Antibody variants against a DUF4168 domain protein

The target is a DUF4168 domain-containing protein from Alcaligenaceae.

Target sequence: MAQGNAAPANSAAPAATQIVKPTDSQLEQYARTYKKVAQTASEYQPRLDAAKSDAERQSIVQEADQRLVGVVTANGMDLADYNGISLAIQQDPALRQRVEGMIK

Starting antibody Fv, with heavy (H:) and light (L:) chains each numbered sequentially: VH: EVQLVESGGGLVQPGRSLRLSCAASGFPDFFTIMHWVRQVPGKGLEWVSGIWDSGKYKGYVKSVKGRFTISRDNAKNSLYLQMNSLRAEDTALYYCVKHPFSTKLAPDLVSWGQGTLVTVSS VL: DIQMTQSPSTLSASVGDRVTITCRASQSINNYLAWYQQKPGKAPKFLIYKASTLNRGTPSRFSGSGDGTEFSLTISSLQPDDFATYYCLEEYESARTFGQGTKVEIK

Computed backbone of the complex, before any changes:
């Protein structure tokens, strides 16, 4: 966990996630994928509860992120589409209600 | 459009109590921390308290320990701050903040409420 | 609690200038540092986490660096939208601490 300085302007910045307005089929796929992501994320809860600092919790989340990306792609979604639909749901109450109905 | 809505601010005398509430719309996110952050108008930001999504781990700034209690009700998608033994120095605009820590699955979901004003004065 | 000291308190700059703001922690926080931007009358906006990682939507003219106790935020070519107050936040401990802020003003 050593040196991490000196990141010059040449490093690629992460691309901004684009909002994706989903088709009905994409929204159904998103809901199924979200359920698997939620289930997998919950497996980390005991470790998060036992953590003694926010730095430790962030480290556990970073580990979980790698696995959760795998869950998304294993369910046939590209990460950009998953994240783009997540953003659409945040900004659209009707879409959010539809997804909530699908995951219950 | 809906995000975080704070309530419960107001004018109170020193030594009294207030309870702030923050209601979130939508379905839950993963690996979130929710915070209270306060700001005296025209001054800087001060982090007050935070709570992880399970509710089991909490943090407080030193000046409020023993007086303030953070809690959350995940069934109601709500965050609370119980403020006891209020002092003039607690006067501020109190923001509710939701911050996901996932860097790959929900990187854009940091949300701030509009704030609720607490004034502690005789 | 960890103390965070920002400098400068106020910075006057012109559109196009390169601007650097620094933040010093009273003890090592590794890279657990975030940067926020706030305009008058608005809630703060999240810019950078883990010292150097841009949040989604943060313009590429923003960059962060640092590890341990010394951190900086750089705006490579200041734009009119960038006149604001900037805060660092340590995210290492459960009881987090903002720096006192750096106001970036026109001129």
């Amino acid at each position: 966990m050593a040196q991490g300085n000196a990141a010059p302007a040449n490093s690629a910045a992460p691309a901004a996630t684009q909002i994706v307005k989903p088709t009905d089929s994409q929204l159904e796929q998103y809901a199924r994928t979200y359920k698997k992501v939620a289930q997998t994320a919950s497996e980390y809860q005991p470790r998060l509860d036992a953590a003694k600092s926010d730095a430790e919790r962030q480290s556990i989340v970073q580990e979980a992120d790698q696995r959760l990306v795998g869950v998304v792609t294993a369910n046939g979604m590209d990460l950009a589409d998953y994240n783009g639909i997540s953003l659409a749901i945040q900004q659209d109450p009707a879409l959010r209600q539809r997804v909530e109905g699908m995951i219950k | 459009e809906v995000q975080l809505v704070e309530s419960g601010g107001g004018l109170v005398q020193p030594g009294r109590s207030l309870r702030l509430s923050c209601a979130a719309s939508g379905f839950p996110d993963f690996f979130t921390i929710m915070h209270w952050v306060r700001q005296v108008p025209g001054k800087g930001l001060e982090w007050v308290s935070g709570i992880w999504d399970s509710g089991k781990y909490k943090g407080y700034v030193k000046s409020v320990k023993g007086r303030f209690t953070i809690s959350r009700d995940n069934a109601k998608n709500s965050l609370y701050l119980q403020m006891n033994s209020l002092r003039a120095e607690d006067t501020a605009l109190y923001y509710c903040v939701k911050h996901p820590f996932s860097t790959k699955l929900a990187p854009d979901l940091v949300s701030w409420g509009q704030g609720t004003l607490v004034t502690v004065s005789s | 609690d960890i103390q965070m000291t920002q400098s400068p308190s106020t910075l006057s700059a012109s559109v196009g200038d390169r601007v650097t703001i620094t933040c010093r922690a009273s003890q090592s926080i590794n890279n657990y540092l975030a940067w926020y931007q706030q305009k008058p009358g608005k809630a703060p906006k999240f810019l950078i986490y883990k010292a150097s990682t841009l949040n989604r939507g943060t313009p590429s003219r923003f960059s962060g660096s640092g590890d341990g106790t010394e951190f900086s935020l750089t705006i490579s070519s200041l734009q009119p939208d960038d006149f604001a107050t900037y805060y660092c936040l340590e995210e290492y401990e459960s009881a987090r601490t903002f720096g006192q802020g750096t106001k970036v003003e026109i001129k």

All structures and binding outcomes here come from computation, not measurement.

Would H:D29E, in CDR-H1, tighten or loosen the predicted grip on the target?

Result: Neither, likely. H:Asp29 only grazes target Gln90, whereas the longer glutamate hydrogen-bonds to it. Elsewhere, L:Tyr32 loses its hydrogen bond to the backbone of target Ala55. The starting antibody remains the working design.

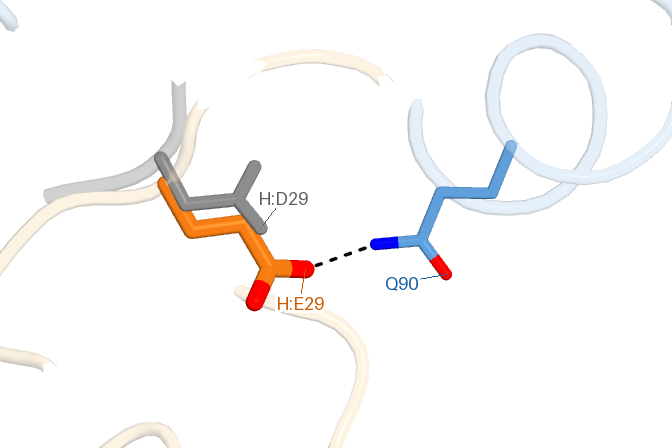
H:D29E beside target Gln90, with the old side chain gray, the new one orange and target residues blue. Throughout, dashed lines are the polar contacts of just the one model drawn; the text counts only contacts that most of the models share.

Would a variant with H:W52H, H:D53Q and L:Y32R be preferred over the working design?

Result: No, it is predicted to bind far worse. In the working design, H:Trp52 in CDR-H2 hydrogen-bonds to target Asp54 and rests against Arg57 and Val61, H:Asp53 brushes target Gln45, and L:Tyr32 meets target Ala55 and Gln58. Losing these large aromatic surfaces may be costly, but the variant cannot be placed reliably, so its contacts are unknown.

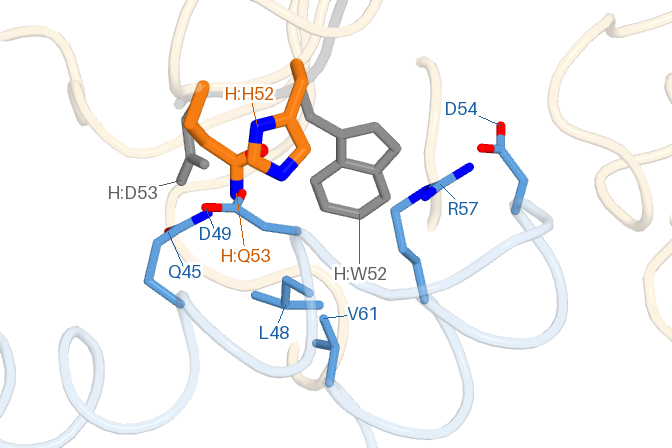
H:W52H and H:D53Q laid onto the earlier pose, near target Asp54, Arg57 and Val61.

True or false: with H:D53Y, H:Y57L and L:E91Y, predicted binding falls below that of the working design.

Result: True, by a wide margin. Beforehand, H:Asp53 makes little contact, H:Tyr57 leans on target Arg57, and the L:Glu91 backbone hydrogen-bonds to target Gln58. The new tyrosines might crowd the interface, but no dependable binding geometry emerges to show this.

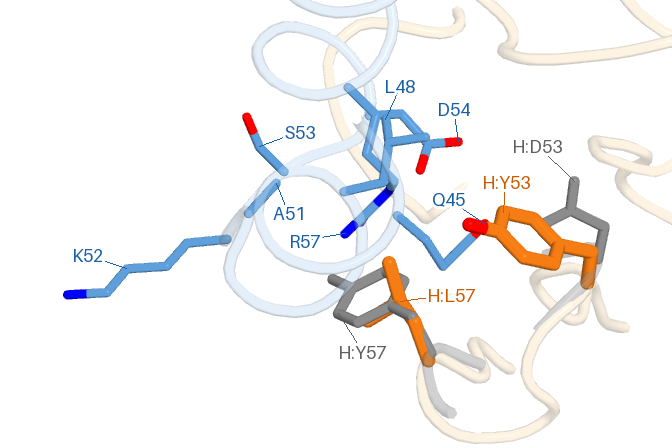
H:Y57L and H:D53Y laid onto the earlier pose, near target Gln45, Asp54 and Arg57.

Is predicted binding lost with L:R56T, in CDR-L2?

Result: No, it is preserved. The arginine lies along target Ala16 and Thr17, while the shorter threonine reaches only Ala16. Neither length nor positive charge seems essential here. The working design is unchanged.

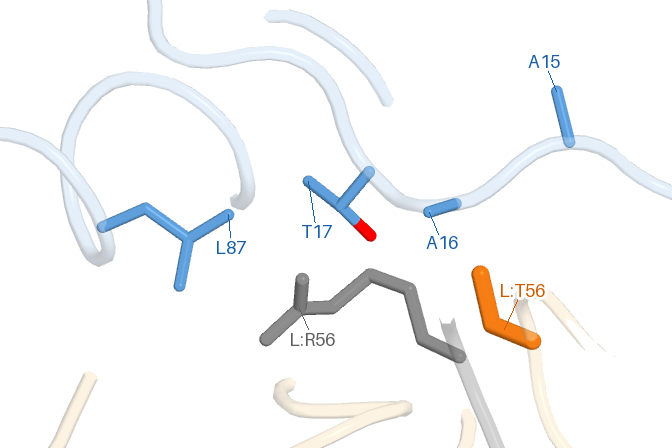
L:R56T near target Ala16 and Thr17.

Would H:K56Y, H:Y57W and L:S94R together tighten or loosen the modelled grip?

Result: Loosen it. H:Tyr56 still touches target Asp49 but cannot form lysine's salt bridge, and H:Trp57 loses the contact with target Arg57. L:Arg94 gives up serine's hydrogen bond to that arginine and lies against target Asp54. A new salt bridge from H:Asp53 to target Arg57 apparently cannot offset these and further light-chain losses.

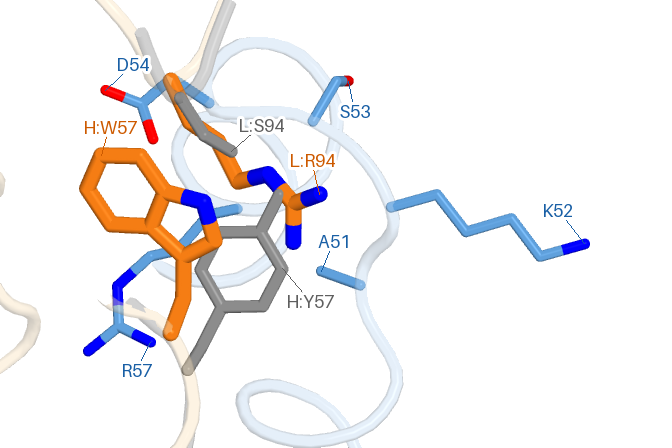
L:S94R and H:Y57W near target Asp54 and Arg57.

Would the variant combining H:L109F and L:R56I be preferred for engaging the target?

Result: No, the working design is predicted to bind better. In CDR-H3, phenylalanine settles against target Leu87 and Gln90, which leucine only skims. L:Ile56 trades target Ala16 and Thr17 for Pro14 and Leu87. However, the antibody shifts, breaking hydrogen bonds from L:Lys50, L:Tyr92 and L:Ser94, which may outweigh the added nonpolar contact.

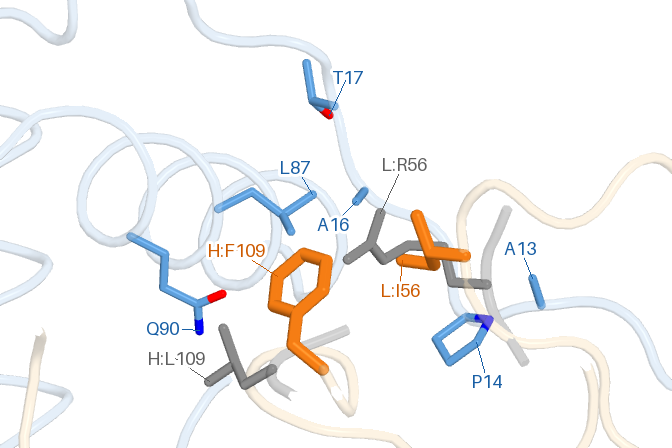
L:R56I and H:L109F near target Pro14, Leu87 and Gln90.

True or false: L:L54R, in CDR-L2, weakens predicted binding.

Result: False; it is expected to bind about as well. Leucine hardly reaches target Ala13, and arginine finds no lasting partner. H:Leu105 gains contact with target Val72, while L:Tyr32 and L:Lys50 lose hydrogen bonds that appear dispensable. The mutation is not kept.

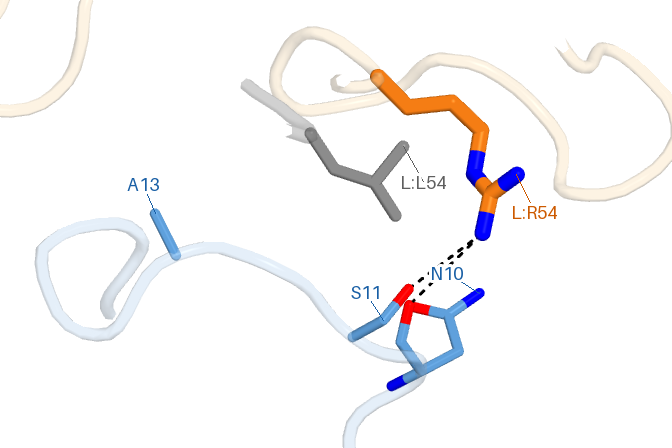
L:L54R near target Asn10, Ser11 and Ala13.

Is predicted binding lost with H:F31E and L:R96F?

Result: Yes, it declines. H:Phe31 in CDR-H1 nestles among target Ala41, Tyr44, Leu48, Val61, Ala64 and Leu68, of which glutamate keeps only Ala41. L:Phe96 loses arginine's salt bridge to target Asp54, and the pose moves. A charge on a greasy patch and a broken ion pair are both plausible causes.

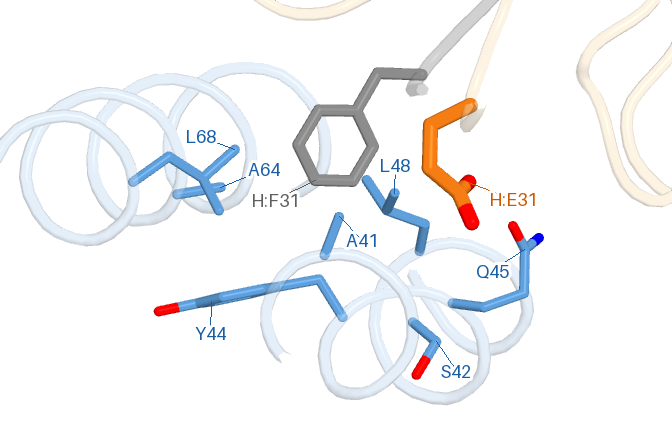
H:F31E among target Ala41, Tyr44, Leu48, Ala64 and Leu68.

Would H:I33G, in CDR-H1, tighten or loosen the computed grip?

Result: Neither, likely. Isoleucine makes only glancing contact with target Asp54, and glycine has no steady partner. Although the pose shifts and H:Phe101 leaves target Gln58, this side chain seems to contribute little. The working design stands.

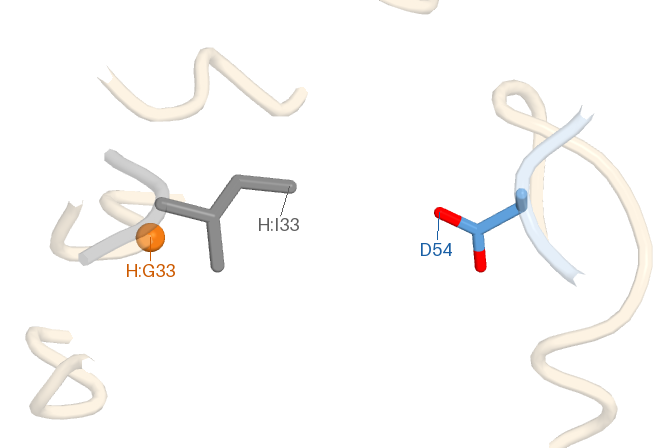
H:I33G near target Asp54.

Would a variant with H:S54K, L:R56L and L:Y92K be preferred over the working design?

Result: No, it is predicted to bind less well. H:Lys54 stays against target Gln45 but loses serine's hydrogen bond to Asp49. L:Leu56 touches target Thr17 and Leu87. L:Lys92 loses the backbone-to-backbone hydrogen bonds of L:Tyr92 with target Asp54 and Ala55, and L:Ser94 lets go of target Arg57. These polar losses probably matter, though no single mutation can be blamed.

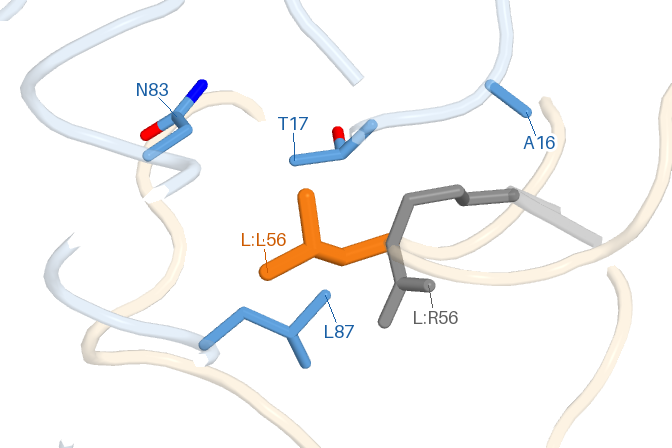
L:R56L near target Ala16, Thr17 and Leu87.

True or false: H:F101L, in CDR-H3, weakens predicted binding.

Result: False; it is expected to bind better. Phenylalanine touches target Gln58 and Val61, while leucine keeps only Val61. Nearby, H:Leu105 gains target Leu79, while L:Lys50 loses its hydrogen bond to target Gln62. The loop may seat differently, but the contacts do not clearly explain the gain. This variant becomes the working design.

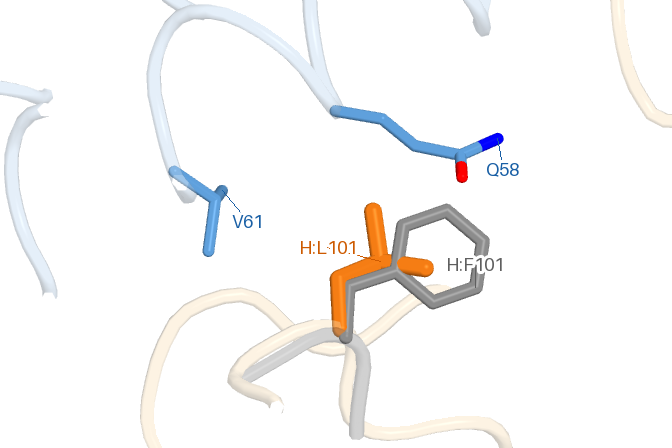
H:F101L beside target Gln58 and Val61.

Is predicted binding lost with H:P100N, H:L101Y and H:K104V, all in CDR-H3?

Result: No, it is gained. H:Tyr101 extends from target Val61 to Asp54, Arg57 and Gln58, and its hydroxyl allows a hydrogen bond to Asp54. H:Val104 keeps lysine's contacts with target Asp65 and Val69 and the backbone hydrogen bond to Asn83, but not that to Asp65. Neither proline nor asparagine at H:100 holds the target, so any effect there is probably indirect. All three mutations enter the working design.

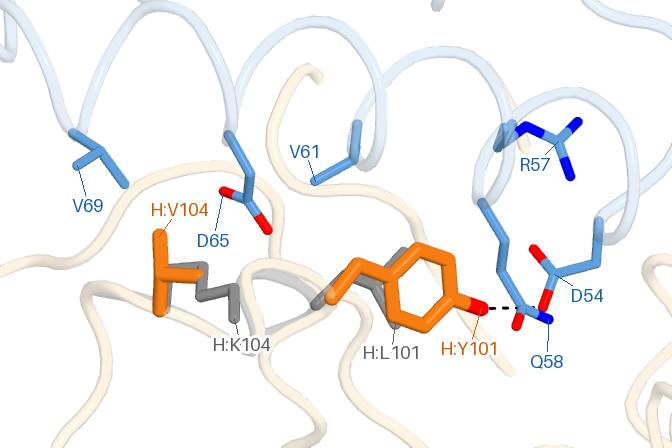
H:K104V and H:L101Y near target Asp54, Arg57, Val61, Asp65 and Val69.

Would H:G26Y with L:E93K tighten or loosen the predicted grip?

Result: Neither, likely. In CDR-H1, tyrosine forfeits a backbone hydrogen bond that H:Gly26 has just gained with target Arg96. In CDR-L3, lysine only skims target Asp54, as glutamate does, so the charge reversal yields no salt bridge. Neither mutation is kept.

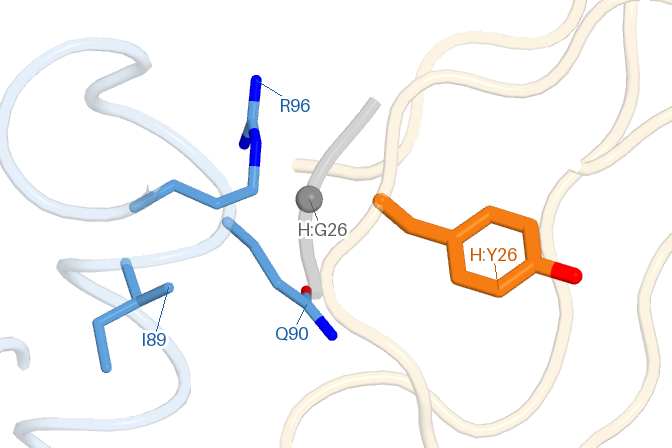
H:G26Y near target Ile89, Gln90 and Arg96.

Would the reversion H:V104K be preferred for engaging the target?

Result: No; neither version is predicted to bind better. Lysine restores the backbone hydrogen bond to target Asp65 and keeps valine's other contacts. The preceding gain therefore probably owes more to H:Asn100, H:Tyr101 or both. Valine stays.

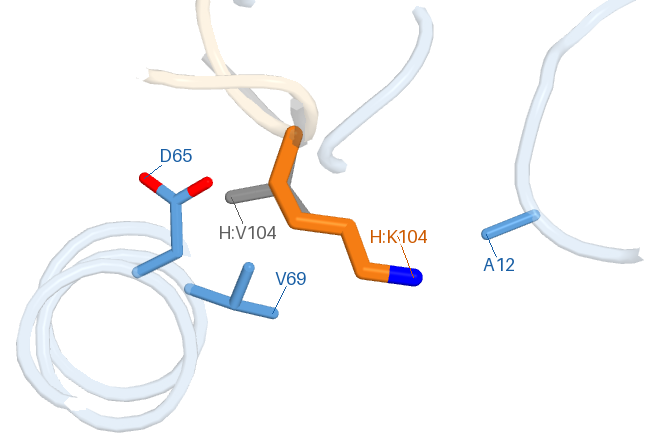
H:V104K beside target Asp65 and Val69.

True or false: with H:Y101L and H:L109P, predicted binding falls below that of the working design.

Result: False; it is expected to bind better. H:Leu101 gives up target Asp54 but keeps Arg57, Gln58 and Val61. H:Pro109, like the leucine before it, has no stable target contact, yet H:Pro107 now meets target Asn83, and H:Asp108 and L:Arg56 meet target Leu87. Proline may stiffen CDR-H3 in a useful shape, though its effect is not isolated. Both mutations are kept.

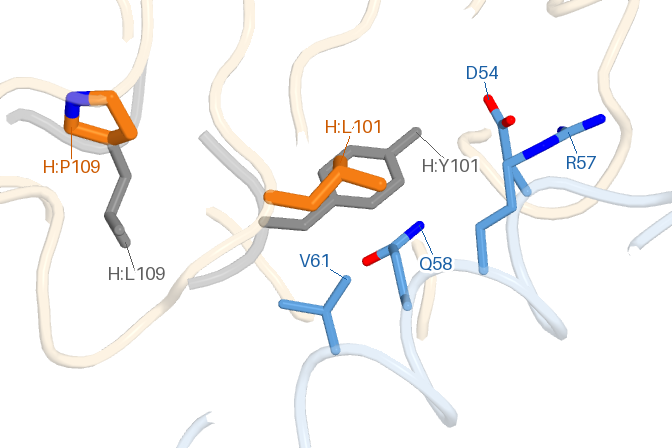
H:Y101L and H:L109P, with target Asp54, Arg57, Gln58 and Val61.

This last variant is the best overall. It differs from the start by H:P100N, H:F101L, H:K104V and H:L109P, and is predicted to bind far better, with a confidently modelled interface.

Final design: VH: EVQLVESGGGLVQPGRSLRLSCAASGFPDFFTIMHWVRQVPGKGLEWVSGIWDSGKYKGYVKSVKGRFTISRDNAKNSLYLQMNSLRAEDTALYYCVKHNLSTVLAPDPVSWGQGTLVTVSS VL: DIQMTQSPSTLSASVGDRVTITCRASQSINNYLAWYQQKPGKAPKFLIYKASTLNRGTPSRFSGSGDGTEFSLTISSLQPDDFATYYCLEEYESARTFGQGTKVEIK

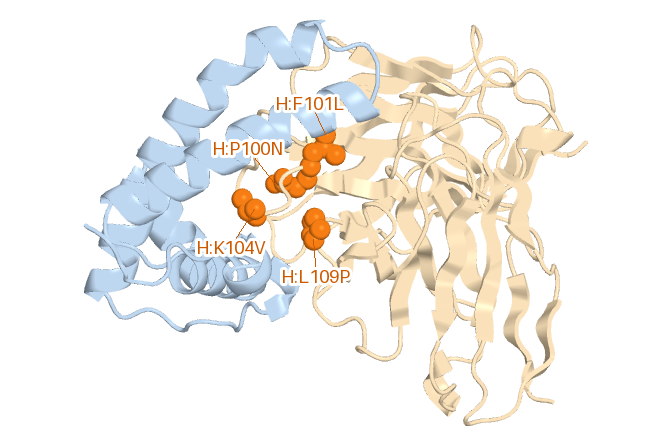
The final complex, with the target pale blue, the binder pale orange and side chains that differ from the start as orange spheres.

What does this target want from a binder? The predictions favor nonpolar side chains against its helices: H:Phe27 and H:Phe30 around target Tyr34, H:Phe31 among target Leu48, Val61 and Leu68, and H:Leu105 against target Leu68 and Tyr82. They also favor keeping the aromatic H:Trp52 and H:Tyr57 beside target Arg57, and polar partners nearby: H:Ser54 and H:Lys56 for target Asp49, L:Arg96 and the L:Tyr92 backbone for target Asp54, L:Ser94 for target Arg57, and H:Ser102 for target Asp65.

The predicted gains all come from CDR-H3. Leucine is favored over phenylalanine at H:101, tyrosine also serves there, and H:104 accepts valine or lysine. The predictions argue against a charge at H:31, replacing several interface residues of CDR-H2 and the light chain at once, and adding peripheral bulk at the expense of CDR-L3 hydrogen bonds, although these warnings all rest on combined mutations.